Biochemist: What is the starting design, and how does it sit? It is an antibody Fv against a helix-hairpin-helix DNA-binding motif class 1 domain-containing protein from Balneolaceae.

Target: MEVPKETASETEAEEVEPVSDIININTASLQQLQKLDGIGPAYAQRILDYREANDGFDSIDELVNVKGIGEKRLENIRPYIKLED

Starting design: VH: QVQLVQSGAEVKKPGASVKVSCKASGYTVTVYTMHWVRQAPGQRLEWMGWIILNDGHARYSQKFQDRVTITRDTSTTTAYMELSSLRSEDTAVYYCALITNDYDTTTLSIWGQGTMVTVSS VL: DIVMTQSPDSLAVSLGERATINCKSSQSLLYKSSGQNALAWYQQKPGQPPNLLIYWASTLMSGVPDRFSGSGSGTDFTLTISSLQAEDVAVYYCHQSYKTPYTFGGGTKVEIK

Co-folded model of the target and the binder:
């Protein structure tokens, strides 16, 4: 007997949820990046600017090179981000 | 304060390799990106690459990518730069440098003392 | 690669007089989001590592005398020493951290006239 509540189908009505979806920081839009806790419009734009200037991120820890993203902010978002699909 | 102390001067023959160390001391080094920059006598500074001390991921200037390897040892807070297939034009002072987040800067604020590498026959 | 061009290559200035050093980048160093320019100025004395003076084009590093100032935006930047002191004899470099490979200017040697 299948339990529908454990499936991704419960989230399909909302399309994208920050907690249930892992955000690819190399392809995410400004809007998608802002779903990350502690990442508002300014930080999201800085992530996009860094991504353009450095041809993307090669590791998640590279986010510490983005102005205002230090150890604390990085650790808060680490579970919700990835580099590749 | 964070300080960077580099290994001593080296004299090498063409074709050899050199490995320069840079030891960081201080209270907050694990989140820093360590850069390597060299300066040949009378020439401008030349960026070689960086490493993220926390995870060991490195990026290199395309000019050096085939010959340079940057590594680190988190247990001793030490970064290493190894340059292979040395030529006379690699004669330079090699510096390590850090960006610190304490001042919210994107520039290299703390520098090692430099390591002179001389390549001659 | 972003080319950084400094002028002049050398500059002789009398004690107490103004020294002006120019730096031009081959493309804009201005980040859209922050409005900051990824441009720094370094001082280097013989046998010493570079010493950071100014970052974000115009922000003075802590402990640097206020006779040093930086200005400019986009592609054109200036370092000014308002009243040259003996200890300011050095080579000065501009540096971009906008895009890898990060690059330095050719340097400007400042001497006492």

Structural biologist: The structures are computed, and every binding change reflects a model's assessment of the interface rather than a measurement. Numbering is sequential along each chain.

CDR-H2 covers an acidic patch, where VH Arg59 forms salt bridges with target Asp58 and Glu62. VH Thr33 hydrogen-bonds to target Asn65, while VH Asp104 and VL Trp56 meet target Lys67. CDR-L1 and CDR-L3 lie along the target helix bearing Gln45, Asp49 and Ala53.

Biochemist: The first step combines VH R59H and VL Y31W. What happens?

Structural biologist: The pair is expected to hurt. VH Arg59 supplies those salt bridges and hydrogen-bonds to the backbone of target Asn54 and Gly56, while VL Tyr31 rests against target Asp49. Shorter, mostly neutral histidine may be a poor substitute for arginine, but the variant cannot be placed reliably and the mutations cannot be separated.

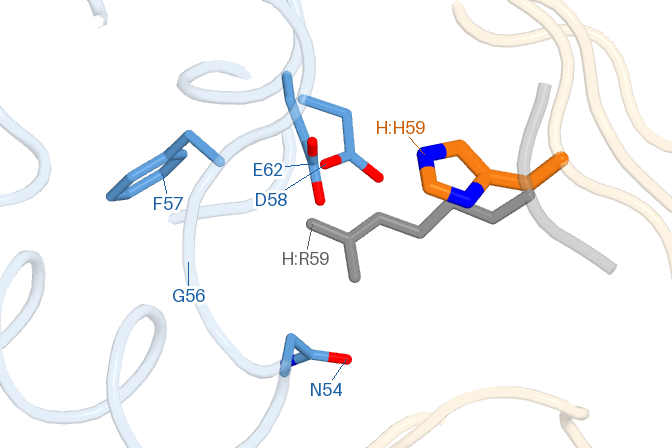
VH R59H near target Asp58 and Glu62, with the old side chain gray, the new one orange and target residues blue. Throughout, dashed lines are the polar contacts of just the one model drawn; the discussion ignores those that don't recur across predictions.

Biochemist: What about VH D104P with VL S33D?

Structural biologist: The modelled interface holds about level. VH Pro104 still touches target Lys67 but loses aspartate's hydrogen bond to the Gly68 backbone. VL Asp33 trades serine's hydrogen bond to target Asp49 for one to Gln45, and sits near Asp49's like charge. Gains and losses may cancel; the starting design stays.

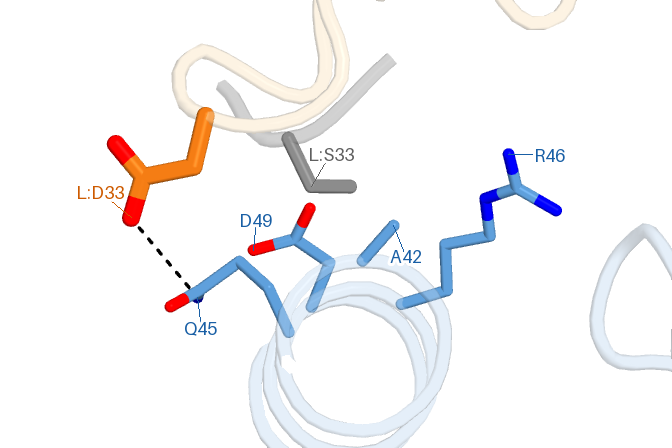
VL S33D beside target Gln45, Arg46 and Asp49.

Biochemist: And VH N101G with VL Y98R, in the two CDR3 loops?

Structural biologist: The modelled interface deteriorates sharply. Originally VH Asn101 only grazes target Gly70, and VL Tyr98 brushes target Ala53 and Asn54. Such light contacts do not explain the result, and the variant has no dependable placement. Either mutation might disturb its loop's shape.

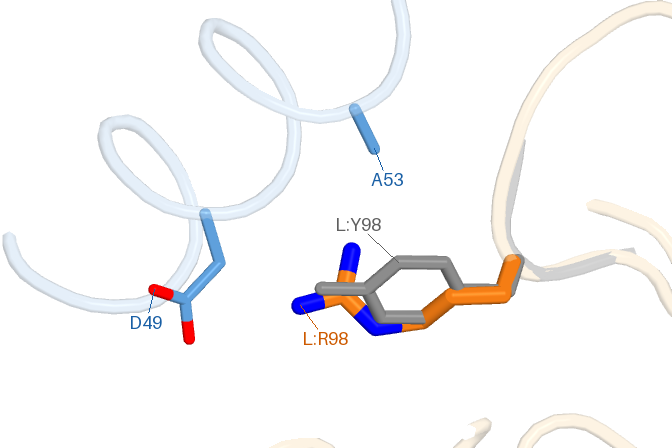
VL Y98R near target Asp49 and Ala53, with the variant laid onto the earlier design's pose.

Biochemist: How does VL S33A fare?

Structural biologist: It is expected to help, and becomes the current lead. VL Ala33 keeps the contact with target Gln45 and hydrogen-bonds to Asp49 through its backbone, so the serine hydroxyl seems dispensable. A small methyl group may fit more comfortably against this helix. VH His57 loses its hydrogen bond to target Asp58, as it also does in the second step.

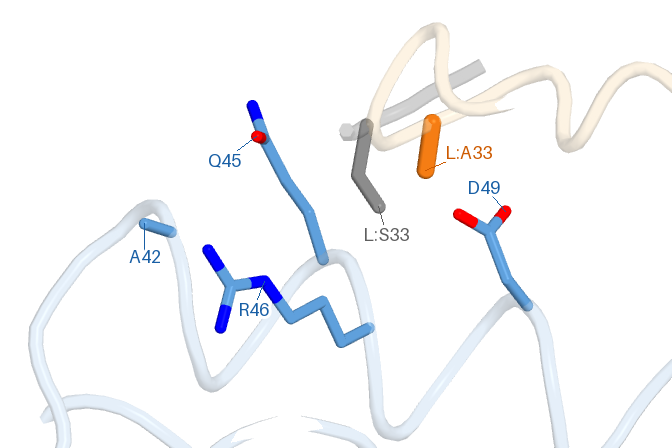
VL S33A beside target Gln45, Arg46 and Asp49.

Biochemist: What comes of VH T33N with VL S34Y?

Structural biologist: Together they are expected to hurt badly. In the current lead, VH Thr33 hydrogen-bonds to target Asn65, and VL Ser34 to target Asp49. Asparagine changes the bonding geometry and tyrosine adds bulk, so either could be responsible. The variant's placement is too uncertain to say more.

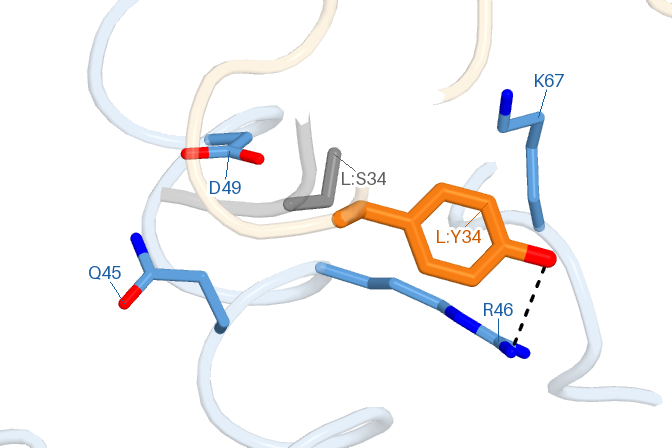
VL S34Y near target Arg46, Asp49 and Lys67.

Biochemist: And VL Y31R, in CDR-L1?

Structural biologist: The modelled interface deteriorates greatly. VL Tyr31 lies against target Asp49, so arginine might look like a natural partner, yet no reliable binding arrangement emerges. I infer that a broad ring suits this spot better than a flexible, charged chain.

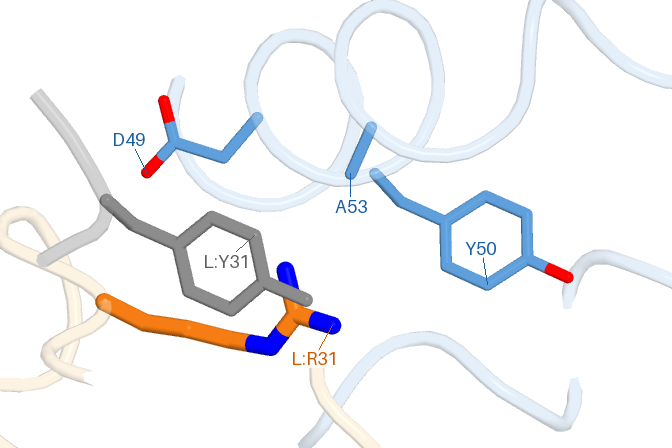
VL Y31R near target Asp49, Tyr50 and Ala53.

Biochemist: What does VL K99F do in CDR-L3?

Structural biologist: It is expected to hurt considerably. Phenylalanine touches target Ala53 just as lysine does, but VL Ala33 loses its backbone bond to target Asp49 and VL Tyr98 leaves Ala53. Some packing appears elsewhere, including VL Ala33 against target Leu48. The rigid ring may shift how VL sits, and losing a positive charge could matter on this acidic target.

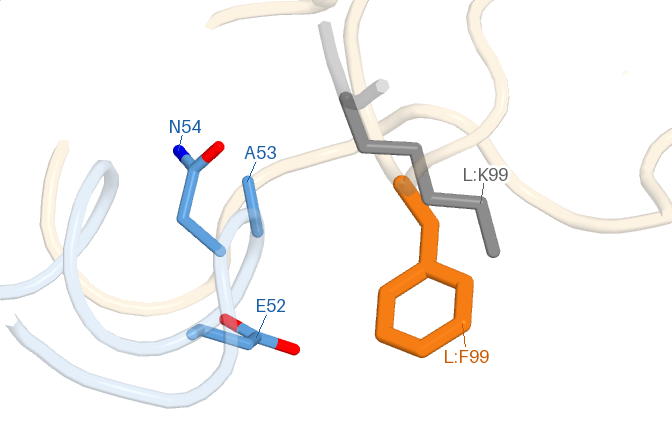
VL K99F beside target Glu52, Ala53 and Asn54.

Biochemist: Back in CDR-L1, what about VL S34D?

Structural biologist: The modelled interface improves, making this the current lead. VL Asp34 gives up serine's hydrogen bonds to target Asp49 and forms salt bridges with Arg46 and Lys67, a basic patch that plausibly favors a carboxylate. VL Lys32 also gains contact with target Gln45 and a backbone bond to Asp49, while VH Thr106 meets target Lys67.

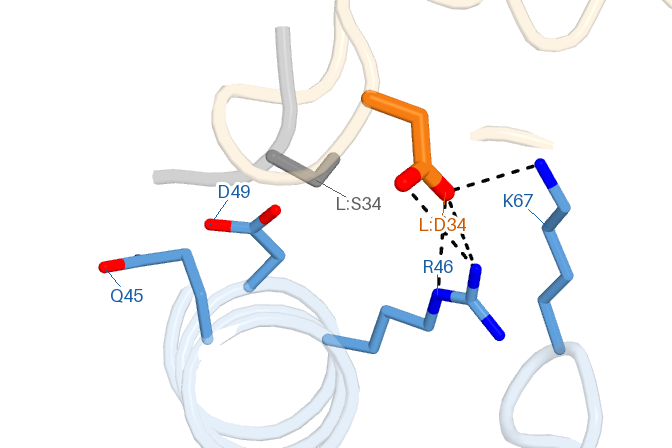
VL S34D among target Arg46, Asp49 and Lys67.

Biochemist: The next step is VL Y31S. How does it compare?

Structural biologist: This mutation is expected to hurt. Serine hardly reaches target Asp49, where tyrosine makes firm contact, and the new contacts of VL Lys32 and VH Thr106 disappear. VH Thr105 gains a hydrogen bond to the target Lys67 backbone, apparently too little to compensate. Like the arginine result, this suggests the ring matters.

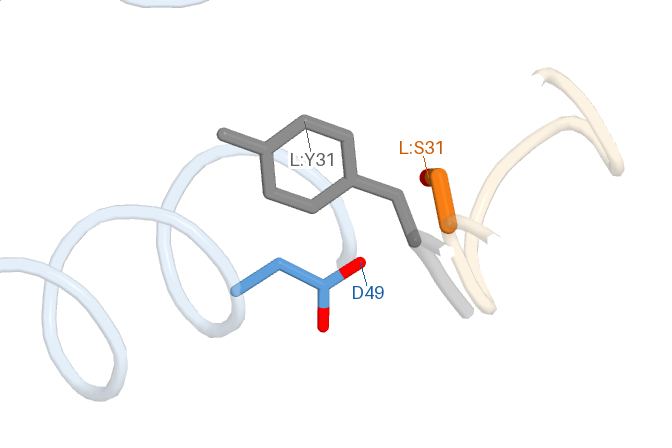
VL Y31S beside target Asp49.

Biochemist: And VL D34F?

Structural biologist: The modelled interface deteriorates steeply. Phenylalanine leans on target Arg46 but cannot replace the salt bridges, and VL Lys32 and Ala33 lose contacts with that helix. A little new VH packing does not make up for it. Charge pairing appears more useful here than hydrophobic bulk.

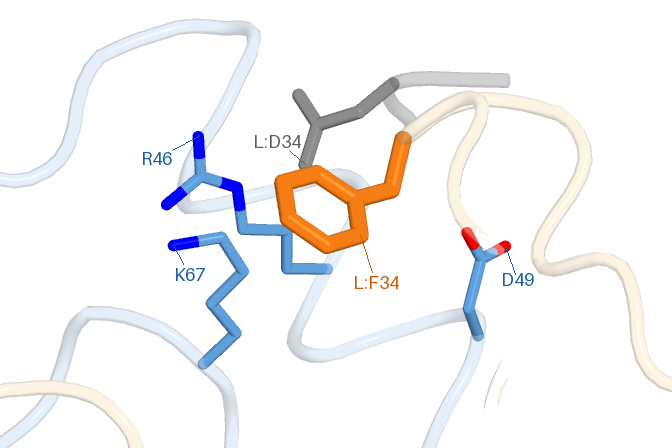
VL D34F near target Arg46, Asp49 and Lys67.

Biochemist: What about VH I99K in CDR-H3 with VL Q36E in CDR-L1?

Structural biologist: The combination is expected to help, and both mutations join the current lead. VL Glu36 turns glutamine's glancing contact with target Lys67 into a salt bridge. VH Lys99 just brushes target Val64, whereas isoleucine has no consistent contact. VH Thr105 gains packing against target Asn65 as VH Thr106 loses it against Lys67. The salt bridge is an appealing explanation, but neither mutation is tested alone.

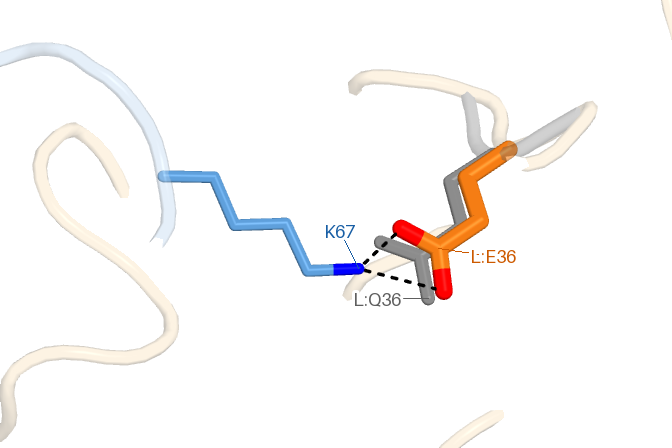
VL Q36E beside target Lys67.

Biochemist: How does VL Y31W do by itself?

Structural biologist: The prediction is essentially unchanged, so the current lead stays. Tryptophan extends tyrosine's contact with target Asp49 to Tyr50 and Ala53, while VH Thr105 loses touch with target Asn65. The larger ring is tolerated, which casts suspicion on VH R59H in the first step, although the background differs.

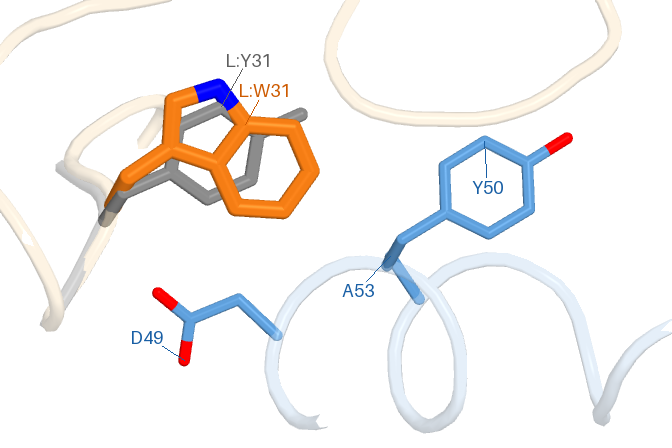
VL Y31W beside target Asp49, Tyr50 and Ala53.

Biochemist: And VL Y31W together with VH T106M?

Structural biologist: The modelled interface improves, and the pair is carried forward. VL Trp31 covers the same patch as before. VH Met106 lies against target Asn65 and Lys67, where threonine only skims Asn65, and VH Asn101 gains hydrogen bonds to the backbone of target Val64, Val66 and Gly68. VL Asp34 loses its bridge to Lys67. Since tryptophan alone is neutral, the gain points to methionine, perhaps in concert with it. Its long, flexible side chain may help seat CDR-H3.

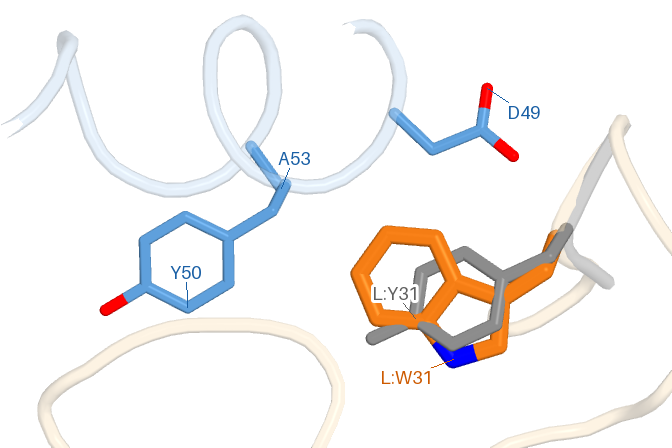
VL Y31W, here combined with VH T106M, beside target Asp49, Tyr50 and Ala53.

Biochemist: What happens with VH H57L in CDR-H2?

Structural biologist: It is expected to hurt. Leucine keeps histidine's contact with target Asp58 but exchanges Ser59 for Glu62, and VH Asn101 loses its packing against target Gly68. A purely hydrophobic side chain probably suits these carboxylates less well than a polar ring.

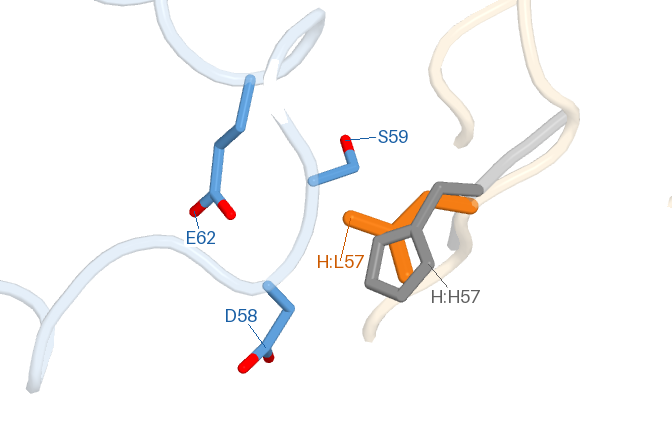
VH H57L near target Asp58, Ser59 and Glu62.

Biochemist: And VH T30N with VL K32S?

Structural biologist: There is little predicted difference, and neither is kept. VH residue 30 makes no lasting target contact in either form. VL Ser32 retains the backbone bond to target Asp49 and replaces lysine's salt bridge to Glu52 with a side-chain hydrogen bond to Asp49, perhaps an even trade. VH Asn101 loses its bond to target Val66 and its packing against Gly68, with no evident net cost.

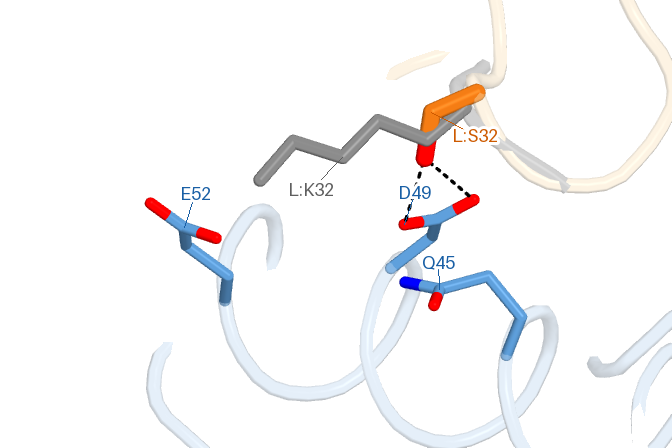
VL K32S near target Gln45, Asp49 and Glu52.

Biochemist: What does VL Y98V bring?

Structural biologist: The modelled interface neither improves nor deteriorates appreciably, so the current lead stands. Valine gives up tyrosine's contact with target Ala53, while its backbone hydrogen-bonds to Asn54. VH Asn101 loses the same contacts as in the preceding step. This position does not seem to require a ring.

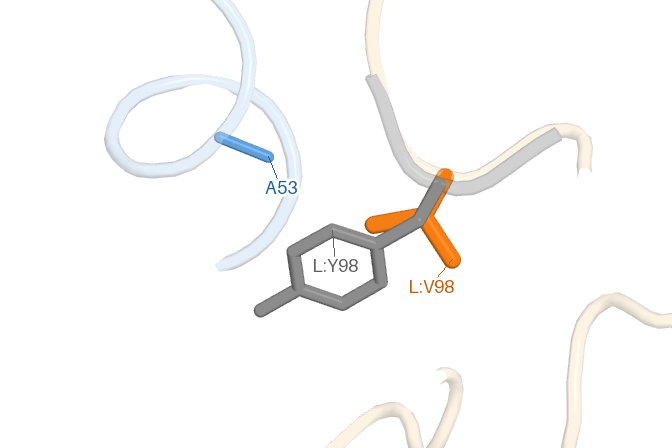
VL Y98V beside target Ala53.

Biochemist: How about VH R59S with VL Y98R?

Structural biologist: They are expected to hurt severely. VH Ser59 keeps none of arginine's salt bridges or hydrogen bonds. VL Arg98 swaps contact with target Ala53 for a salt bridge to Glu52, while VL Lys32 loses its own bridge there and VH Asp104 leaves target Lys67. Losing VH Arg59 is a plausible cause, but VL Y98R also features in an earlier steep decline, so blame remains unresolved.

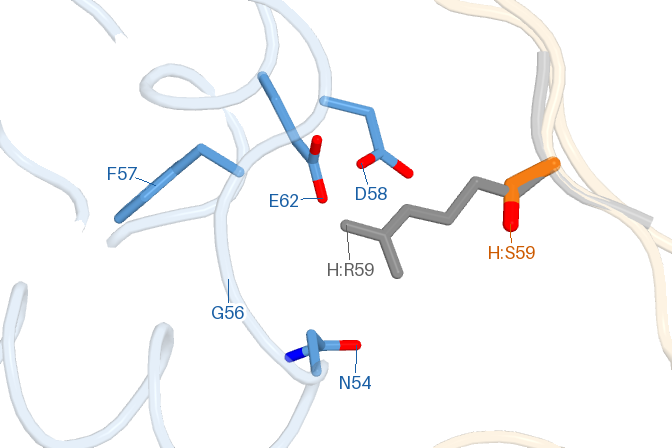
VH R59S near target Asn54, Gly56, Asp58 and Glu62.

Biochemist: Which design comes out best overall?

Structural biologist: The one carrying VH I99K/T106M and VL Y31W/S33A/S34D/Q36E. Its modelled interface is confidently placed and far better than the starting one.

Final design: VH: QVQLVQSGAEVKKPGASVKVSCKASGYTVTVYTMHWVRQAPGQRLEWMGWIILNDGHARYSQKFQDRVTITRDTSTTTAYMELSSLRSEDTAVYYCALKTNDYDTMTLSIWGQGTMVTVSS VL: DIVMTQSPDSLAVSLGERATINCKSSQSLLWKADGENALAWYQQKPGQPPNLLIYWASTLMSGVPDRFSGSGSGTDFTLTISSLQAEDVAVYYCHQSYKTPYTFGGGTKVEIK

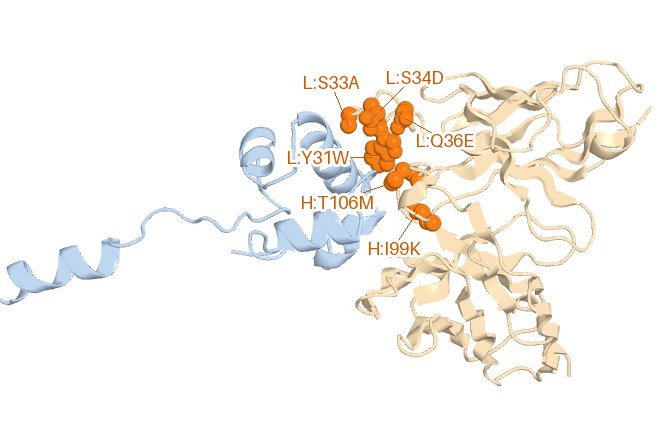
The whole final complex, with the target pale blue, the binder pale orange and side chains that differ from the start as orange spheres.

Biochemist: So what does this target want from a binder?

Structural biologist: The predictions favor matching charge patch by patch. Around target Asp58 and Glu62, they favor polar VH His57 and the long, positive VH Arg59, though the arginine is only ever replaced alongside another mutation. Opposite target Arg46 and Lys67, they favor carboxylates: VL Asp34 and, less certainly, VL Glu36.

Along the Asp49 helix, the preference is for an aromatic ring at VL 31, a small alanine at VL 33 and lysine retained at VL 99. Over target Asn65 and Lys67, flexible VH Met106 is favored, with VH Asn101 bonding to the nearby target backbone and VH Thr33 to Asn65.

The predictions argue against arginine or serine at VL 31, phenylalanine at VL 34 or 99, and leucine at VH 57. Shortening VH Arg59 or placing arginine at VL 98 also looks risky, on evidence from paired mutations only.